User: The target is the thiamine biosynthesis protein ThiS from Neorickettsia.

Target sequence: MSDKEKIIINVNGDNIAVEPGTTLSDLVHLLKLDTSQMAVELNQIIIPRSLYGEHVLKAGDSVEIVEFVGGG

Starting nanobody, numbered sequentially along the chain: QVQLQESGGGLVMTGGSLRLSCAVSGRTSSVLSVAWFRQAPGKEREFVSGMSIIGRITYSADSVKDRFTISRDKTKNTVYLQMNSLKPEDTAVYYCAASKETIVDPGYDEDDADYWGQGTQVTVSS

In silico complex, binder last:
Amino acid sequence: MSDKEKIIINVNGDNIAVEPGTTLSDLVHLLKLDTSQMAVELNQIIIPRSLYGEHVLKAGDSVEIVEFVGGG
Amino acid sequence: QVQLQESGGGLVMTGGSLRLSCAVSGRTSSVLSVAWFRQAPGKEREFVSGMSIIGRITYSADSVKDRFTISRDKTKNTVYLQMNSLKPEDTAVYYCAASKETIVDPGYDEDDADYWGQGTQVTVSS
Repeated sequence: MSDKEKIIINVNGDNIAVEPGTTLSDLVHLLKLDTSQMAVELNQIIIPRSLYGEHVLKAGDSVEIVEFVGGG
Repeated sequence: QVQLQESGGGLVMTGGSLRLSCAVSGRTSSVLSVAWFRQAPGKEREFVSGMSIIGRITYSADSVKDRFTISRDKTKNTVYLQMNSLKPEDTAVYYCAASKETIVDPGYDEDDADYWGQGTQVTVSS
């Protein structure tokens, strides 16, 4: 099925297509990341985990995700 | 819309090493995980090693996890499989596969792959 109308964001230097309306919470779930051991920067602003659901991603957003525990 | 091209296969002696390459092109933003599979003559295609694009979580089949390493060069959009200590049992056609979903468990199933390369032959002789 075609990915019509997806938006492109940058995550750790990679361009990733997501659906419009995707929140930071949705993104972390999509990427299967362990939220208990990571930090997220959205456009150079650190976002507390409790607020991931309030941040809707827009085309061109820059997301930096840093995991502190091994596994990758 | 995503193309995968394998290279680096060939003939190698038991105990030798090879590095396979998988060049990923096209709509690469839709790819969230990549894996290598192999198919030996007369056998079903089986999972070898995989990784998530974000987070770079890697996982490998038990039979190869101490000998094979998957990695990615983001600047070239290329995924590698470094194969060391090769055995005749490793003889197979090796396929690169990509998925639109993030897969982080060793259960990267053939059915989870959305795109496939054409394969590269690896032959390990005694």

Reply: All structures and outcomes here are computed predictions, untested by experiment.

User: Should the nanobody change L32W be avoided?

Reply: Yes, predicted binding drops sharply against the starting design, our baseline. Binder L32, in CDR1, rests against target I16 and L30, while the mutant has no reliable binding pose. Tryptophan may be too bulky for this hydrophobic spot.

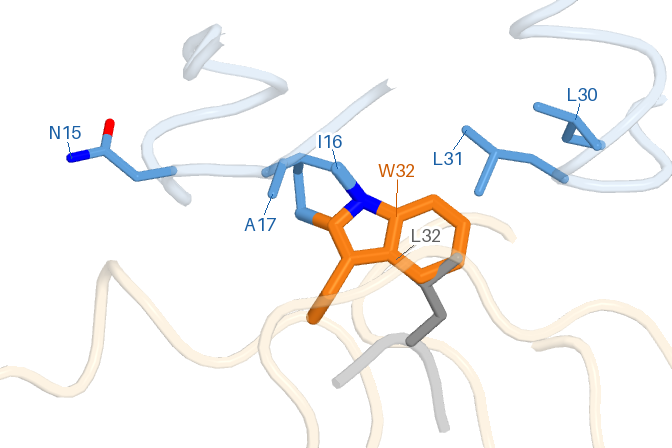
L32W near target I16, L30 and L31, with the old side chain gray, the new one orange and target residues blue. In every panel, a dashed line is a polar contact in that particular model; a bond that most other predictions lack is treated as absent in the text.

User: Is the S29D, L32F, T102N mutant better, worse or tied?

Reply: Far worse, by prediction. In the baseline, S29 in CDR1 touches target N15 and I16 and forms a backbone-to-backbone hydrogen bond with target A17. T102 in CDR3 lies against target L31 and K32 and hydrogen-bonds with target L30 and K32. The mutant cannot be placed confidently, and no single change can be blamed.

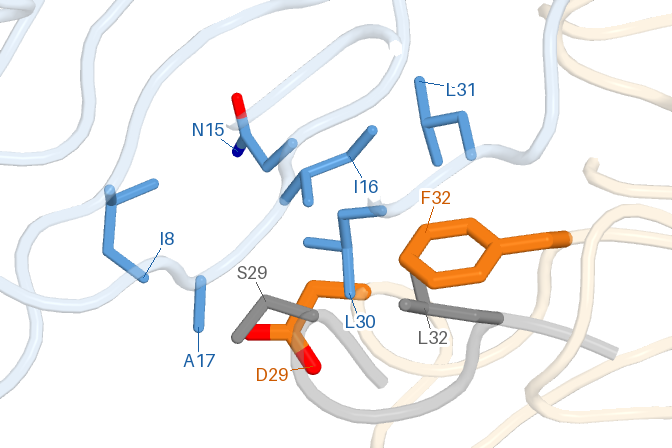
S29D and L32F beside target N15, I16, A17 and L30.

User: Classify R27W, S29T, I54Y as affinity-enhancing, affinity-reducing or neutral.

Reply: Strongly affinity-reducing, as modelled. Binder R27 in CDR1 only grazes target D3, but I54 in CDR2 nestles among target V11, D14, I16 and L31. Tyrosine might crowd that patch, though with three changes and no dependable pose, this is conjecture.

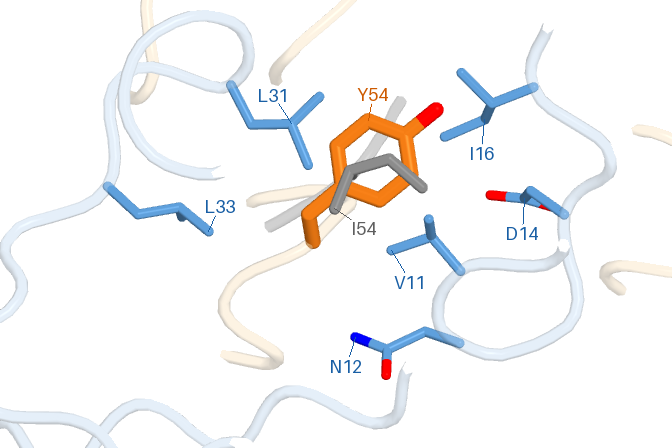
I54Y with target V11, D14, I16 and L31.

User: Would D105S disrupt binding?

Reply: Yes, severe disruption is predicted, leaving no convincing pose. Binder D105 in CDR3 has no lasting contact with the target, so the contacts do not explain the loss.

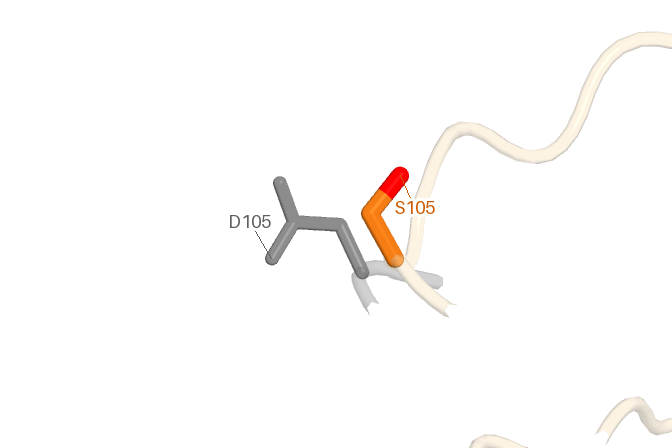
D105S laid onto the baseline pose, with no target residue close enough to draw.

User: Do S29I, L32V and T58S cost us anything?

Reply: Yes, much of the predicted binding is lost, along with a clear pose. Binder T58 in CDR2 makes no regular contact, whereas S29 and L32 both meet target I16. Side chains that branch close to the backbone may fit poorly there.

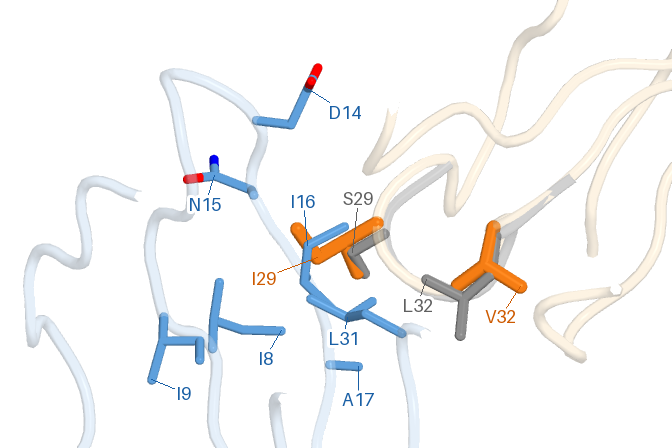
S29I and L32V laid onto the baseline pose near target N15, I16 and A17.

User: Should the combination R56T, I57Y, T102I be avoided?

Reply: Yes, computed binding falls steeply, and the placement becomes uncertain. Binder R56 and I57 in CDR2 have no steady target partners. Isoleucine at 102 removes the hydroxyl that appears to bond to the backbone of target L30, one plausible contributor.

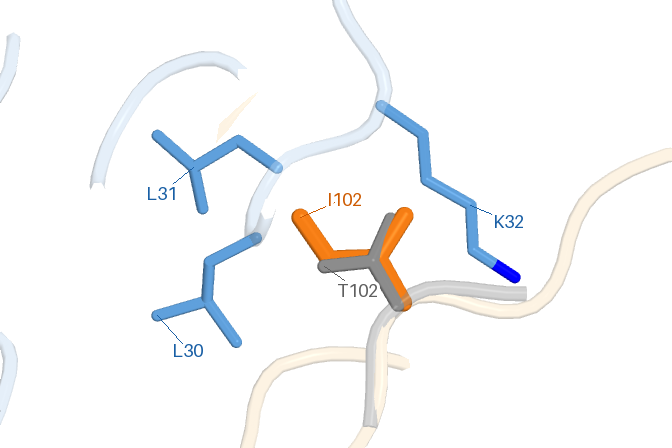
T102I laid onto the baseline pose beside target L30, L31 and K32.

User: Tag R27L, I54R, G55A as better, worse or a tie.

Reply: Much worse in the predictions, with no trustworthy pose. Binder R27 and G55 only brush the target, the latter at target L33 and E67. I54R brings a charge into a largely hydrophobic patch, which is probably costly, although it is not tried alone.

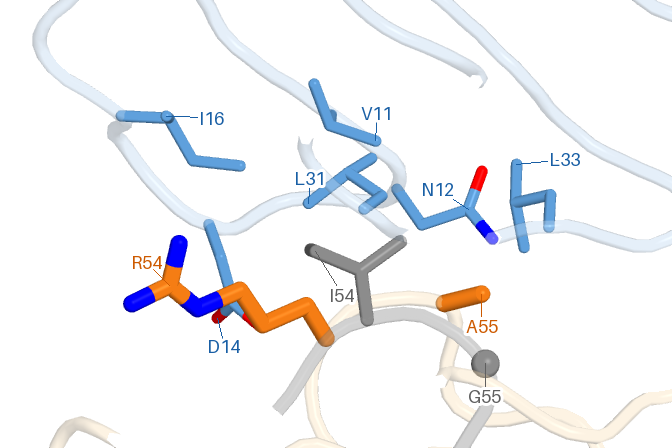
I54R and G55A near target V11, D14, I16, L31 and L33.

User: How would you classify R27K, S29M, I53N for affinity?

Reply: Predicted to be heavily affinity-reducing. Binder S29 is the best connected of the three, since R27 skims target D3 and I53 in CDR2 skims target D14. The mutant finds no settled pose, leaving the cause open.

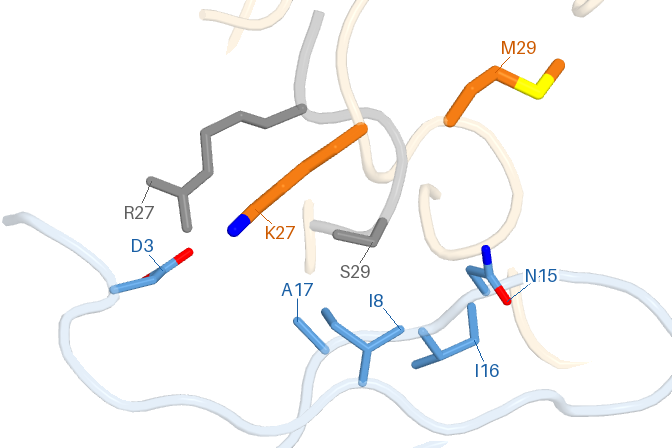
S29M and R27K laid onto the baseline pose near target D3, N15, I16 and A17.

User: Would S30L, T102S and Y108F disrupt binding?

Reply: No, they enhance predicted binding, and all three enter the baseline. Binder S102 hydrogen-bonds to the backbone of target L31 instead of target L30, and keeps its own backbone bond to target K32. The new CDR1 leucine lightly touches target K6 and A17, where serine had no steady contact. Position 108 in CDR3 stays unengaged, and binder L32 loses its contact with target L30. The gain cannot be assigned to one change.

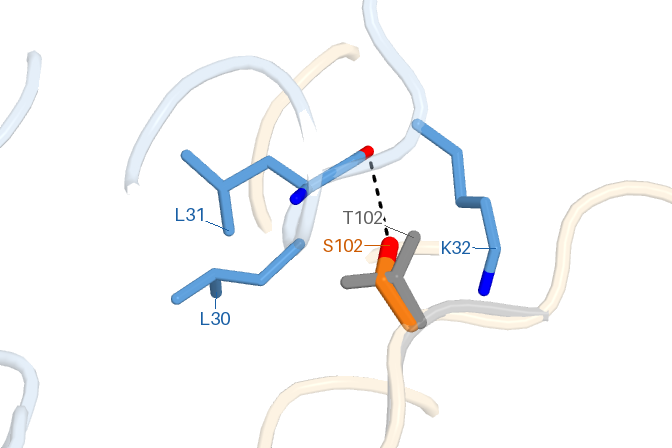
T102S beside target L30, L31 and K32.

User: Does S29D alone cost us anything?

Reply: No, it gains predicted binding and joins the baseline. Binder D29 keeps the contacts with target N15 and I16 and the backbone bond to A17, while adding packing against target I8 and A17. Binder L30 also settles against target D3. No salt bridge appears, so closer fit is the likelier reason. This change was part of an earlier losing mutant, which shows why a combination's result need not apply to each member.

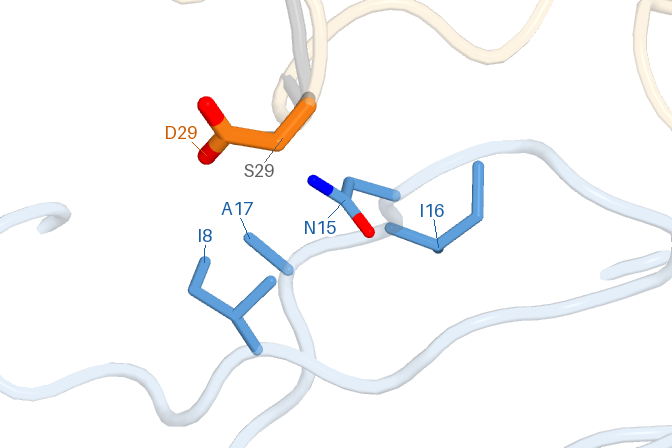
S29D with target I8, N15, I16 and A17.

User: Should we avoid D29L, L32K and I57E together?

Reply: Yes, modelled binding plunges and no credible pose remains. The mutant gives up the helpful D29 and puts a charged lysine where binder L32 meets hydrophobic target I16 and L31. Either could hurt, while binder I57 has no steady contact to lose.

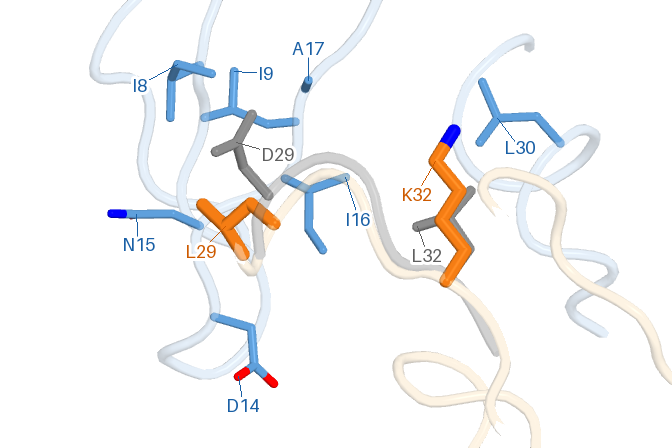
D29L and L32K laid onto the baseline pose near target I8, I16, A17 and L30.

User: Better, worse or a tie for S102Y?

Reply: Far worse, as computed. Tyrosine still leans on target L31, but the hydrogen bonds to target L31 and K32 both vanish. Binder D29 also loses target N15, and binder L32 loses target L31. The large ring probably keeps CDR3 from approaching the target backbone and unsettles CDR1 too.

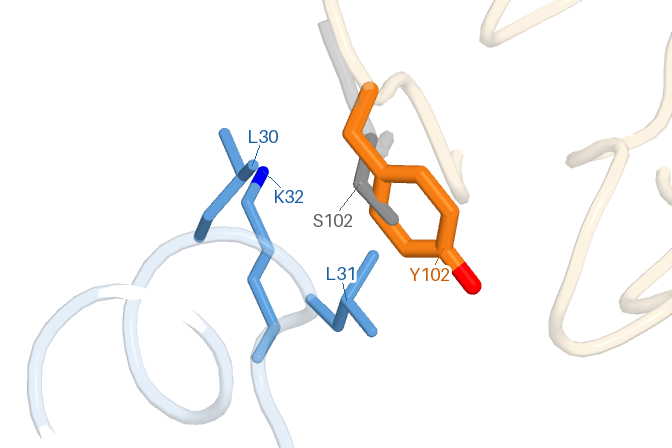
S102Y beside target L30, L31 and K32.

User: Is D29M, G55K, I57Y affinity-enhancing, affinity-reducing or neutral?

Reply: Markedly affinity-reducing, by prediction. Yet binder M29 retains the aspartate's contacts, and K55 packs against target L33 and forms a salt bridge with target E67. Binder Y57 stays unengaged, and binder L32 regains target L30. These contacts do not explain the drop, so a fuller interface is no guarantee of improvement.

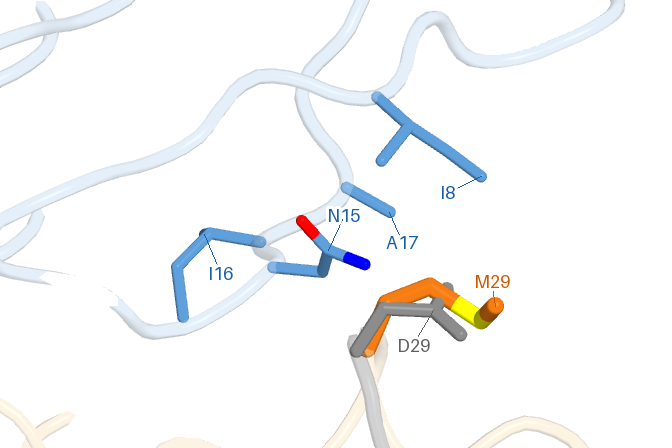
D29M with target I8, N15, I16 and A17.

User: Would S52A, G55L and I57P, all in CDR2, disrupt binding?

Reply: No, binding is expected to improve, and this mutant becomes the baseline. Where glycine only grazed target L33, binder L55 lies against target L33, I65 and E67. Binder I53 now presses on target D14, and binder R56 on target L33. Added hydrophobic packing is a plausible reason, though A52 and P57, which make no steady contact, could help by shaping the loop.

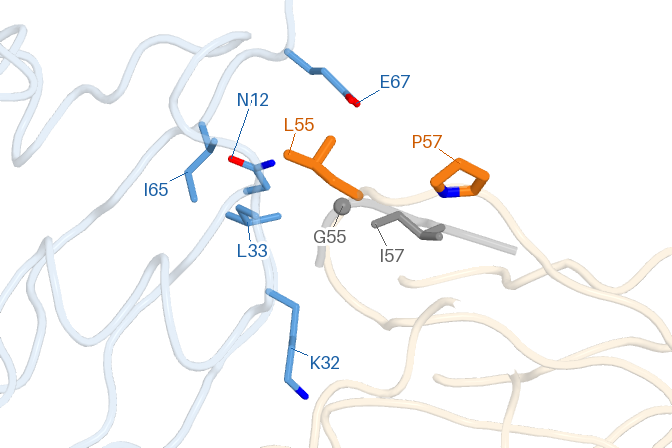
G55L and I57P near target L33, I65 and E67.

User: Does L55D cost us any binding?

Reply: Yes, predicted binding weakens. Aspartate keeps none of the leucine's contacts with target L33, I65 and E67. A short, negative side chain likely suits neither the hydrophobic pair nor the glutamate, and this single change supports a contribution from binder L55 itself.

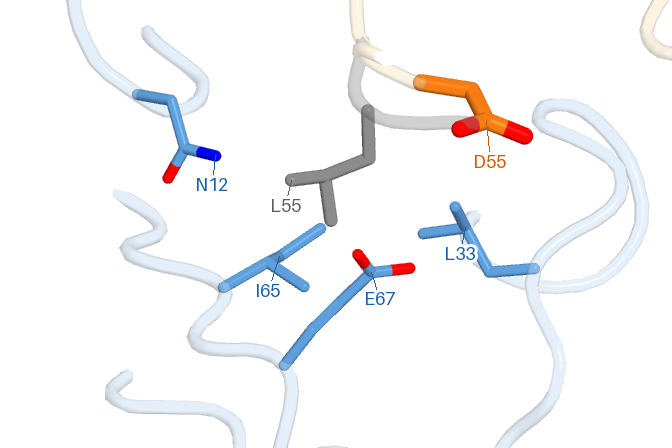
L55D near target L33, I65 and E67.

User: Should R27T, D29N, I53A be avoided?

Reply: Yes, a large drop is predicted, with no reliable pose. Binder R27 only skims target D3 and A17, but D29 is closely packed and I53 rests on target D14. Losing the charge at 29 or the bulk at 53 might matter.

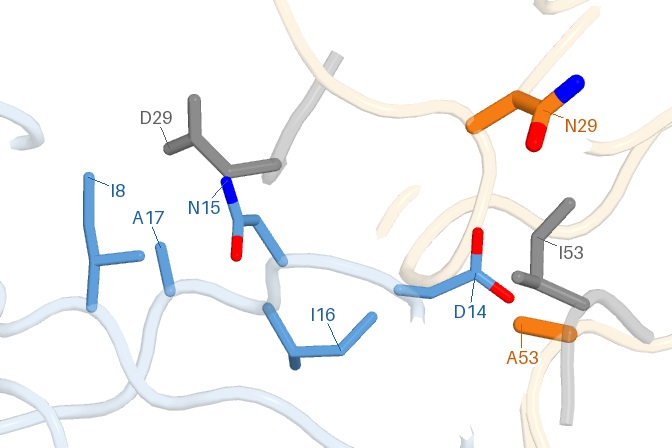
D29N and I53A laid onto the baseline pose near target I8, D14, N15 and I16.

User: Which tag fits D29N, L55M, R56K: better, worse or tie?

Reply: Worse, as modelled. Binder N29 loses target N15 and binder M55 loses target L33, though both keep their other contacts. Binder K56 still touches target L33 and adds a hydrogen bond to the backbone of target K32. That bond apparently fails to offset the thinner packing.

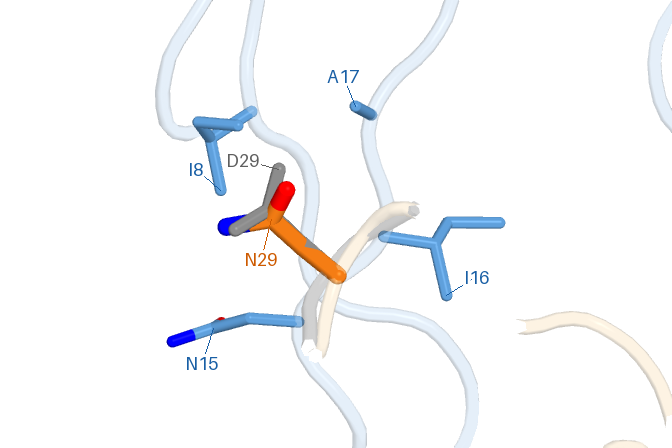
D29N with target I8, N15, I16 and A17.

User: Classify the effect of D29S, L30S, A52S on affinity.

Reply: Strongly affinity-reducing in the predictions. Back as serines, binder position 29 stops packing against target I8 and A17, position 30 leaves target D3, and position 52 merely brushes target L31. Binder I54 also loses target I16, and binder K100 in CDR3 loses its salt bridge to target D3. The replaced residues may therefore support contacts across the loops.

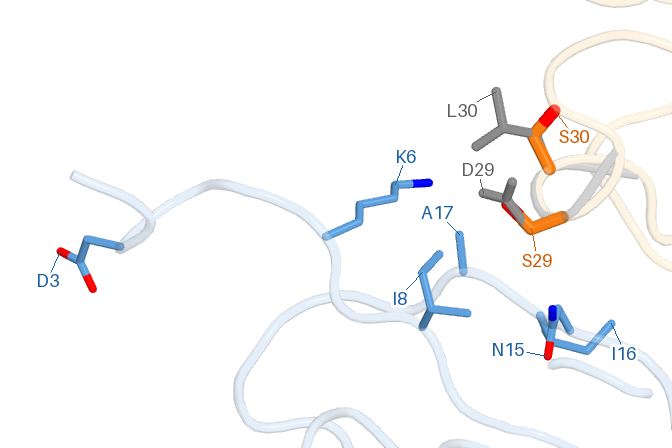
D29S and L30S near target D3, I8, I16 and A17.

User: Would L32F, I53T and S102G disrupt binding?

Reply: Yes, predicted binding is badly disrupted, and the pose is unresolved. In the baseline, binder L32 meets target I16, L30 and L31, binder I53 meets target D14, and binder S102 bonds to target L31 and K32. Extra bulk at 32, added polarity at 53 or the missing hydroxyl at 102 could each contribute.

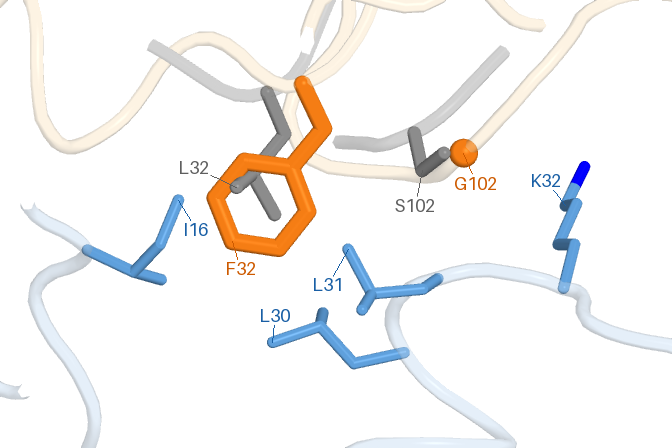
L32F and S102G beside target I16, L30, L31 and K32.

User: Which design is best overall?

Reply: The baseline carrying S29D, S30L, S52A, G55L, I57P, T102S and Y108F. It is predicted to bind far better than the starting nanobody, with a confidently modelled interface.

Its sequence: QVQLQESGGGLVMTGGSLRLSCAVSGRTDLVLSVAWFRQAPGKEREFVSGMAIILRPTYSADSVKDRFTISRDKTKNTVYLQMNSLKPEDTAVYYCAASKESIVDPGFDEDDADYWGQGTQVTVSS

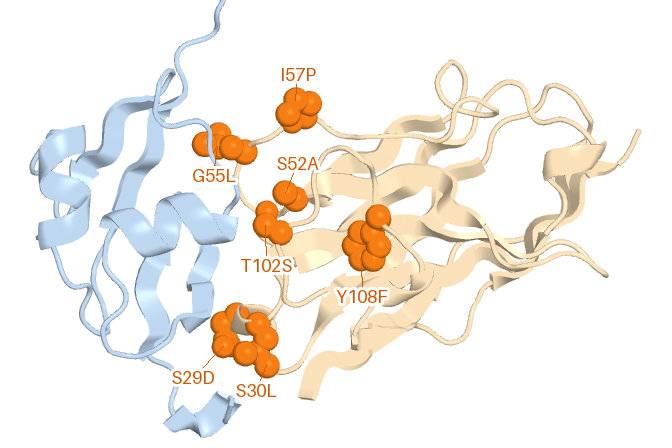
The whole final complex, with the target pale blue, the binder pale orange and side chains that differ from the start as orange spheres.

User: What does this target want from a binder?

Reply: The predictions favor an aliphatic center. Binder L32 and I54 cover the target patch of V11, I16, L30 and L31, and binder L55 extends the packing to target L33 and I65. At the edges, they favor aspartate at binder 29, lying along target N15 to A17, and a small hydroxyl side chain at 102 that can reach the target backbone.

Positive binder residues supply the salt bridges: framework R72 and K74 with target D14, and K100 with target D3. These are never varied, so their importance is inferred from contacts alone. Binder L30, I53, R56 and V104 add packing against target D3, D14, L33 and K32, respectively.

The clearest things to avoid, each predicted from a single change, are tryptophan at binder 32, tyrosine at 102, aspartate at 55 and serine at 105. More tentatively, because the evidence comes from combinations, the predictions disfavor charged or aromatic replacements for binder L32 and I54, and hydrophobic replacements for D29.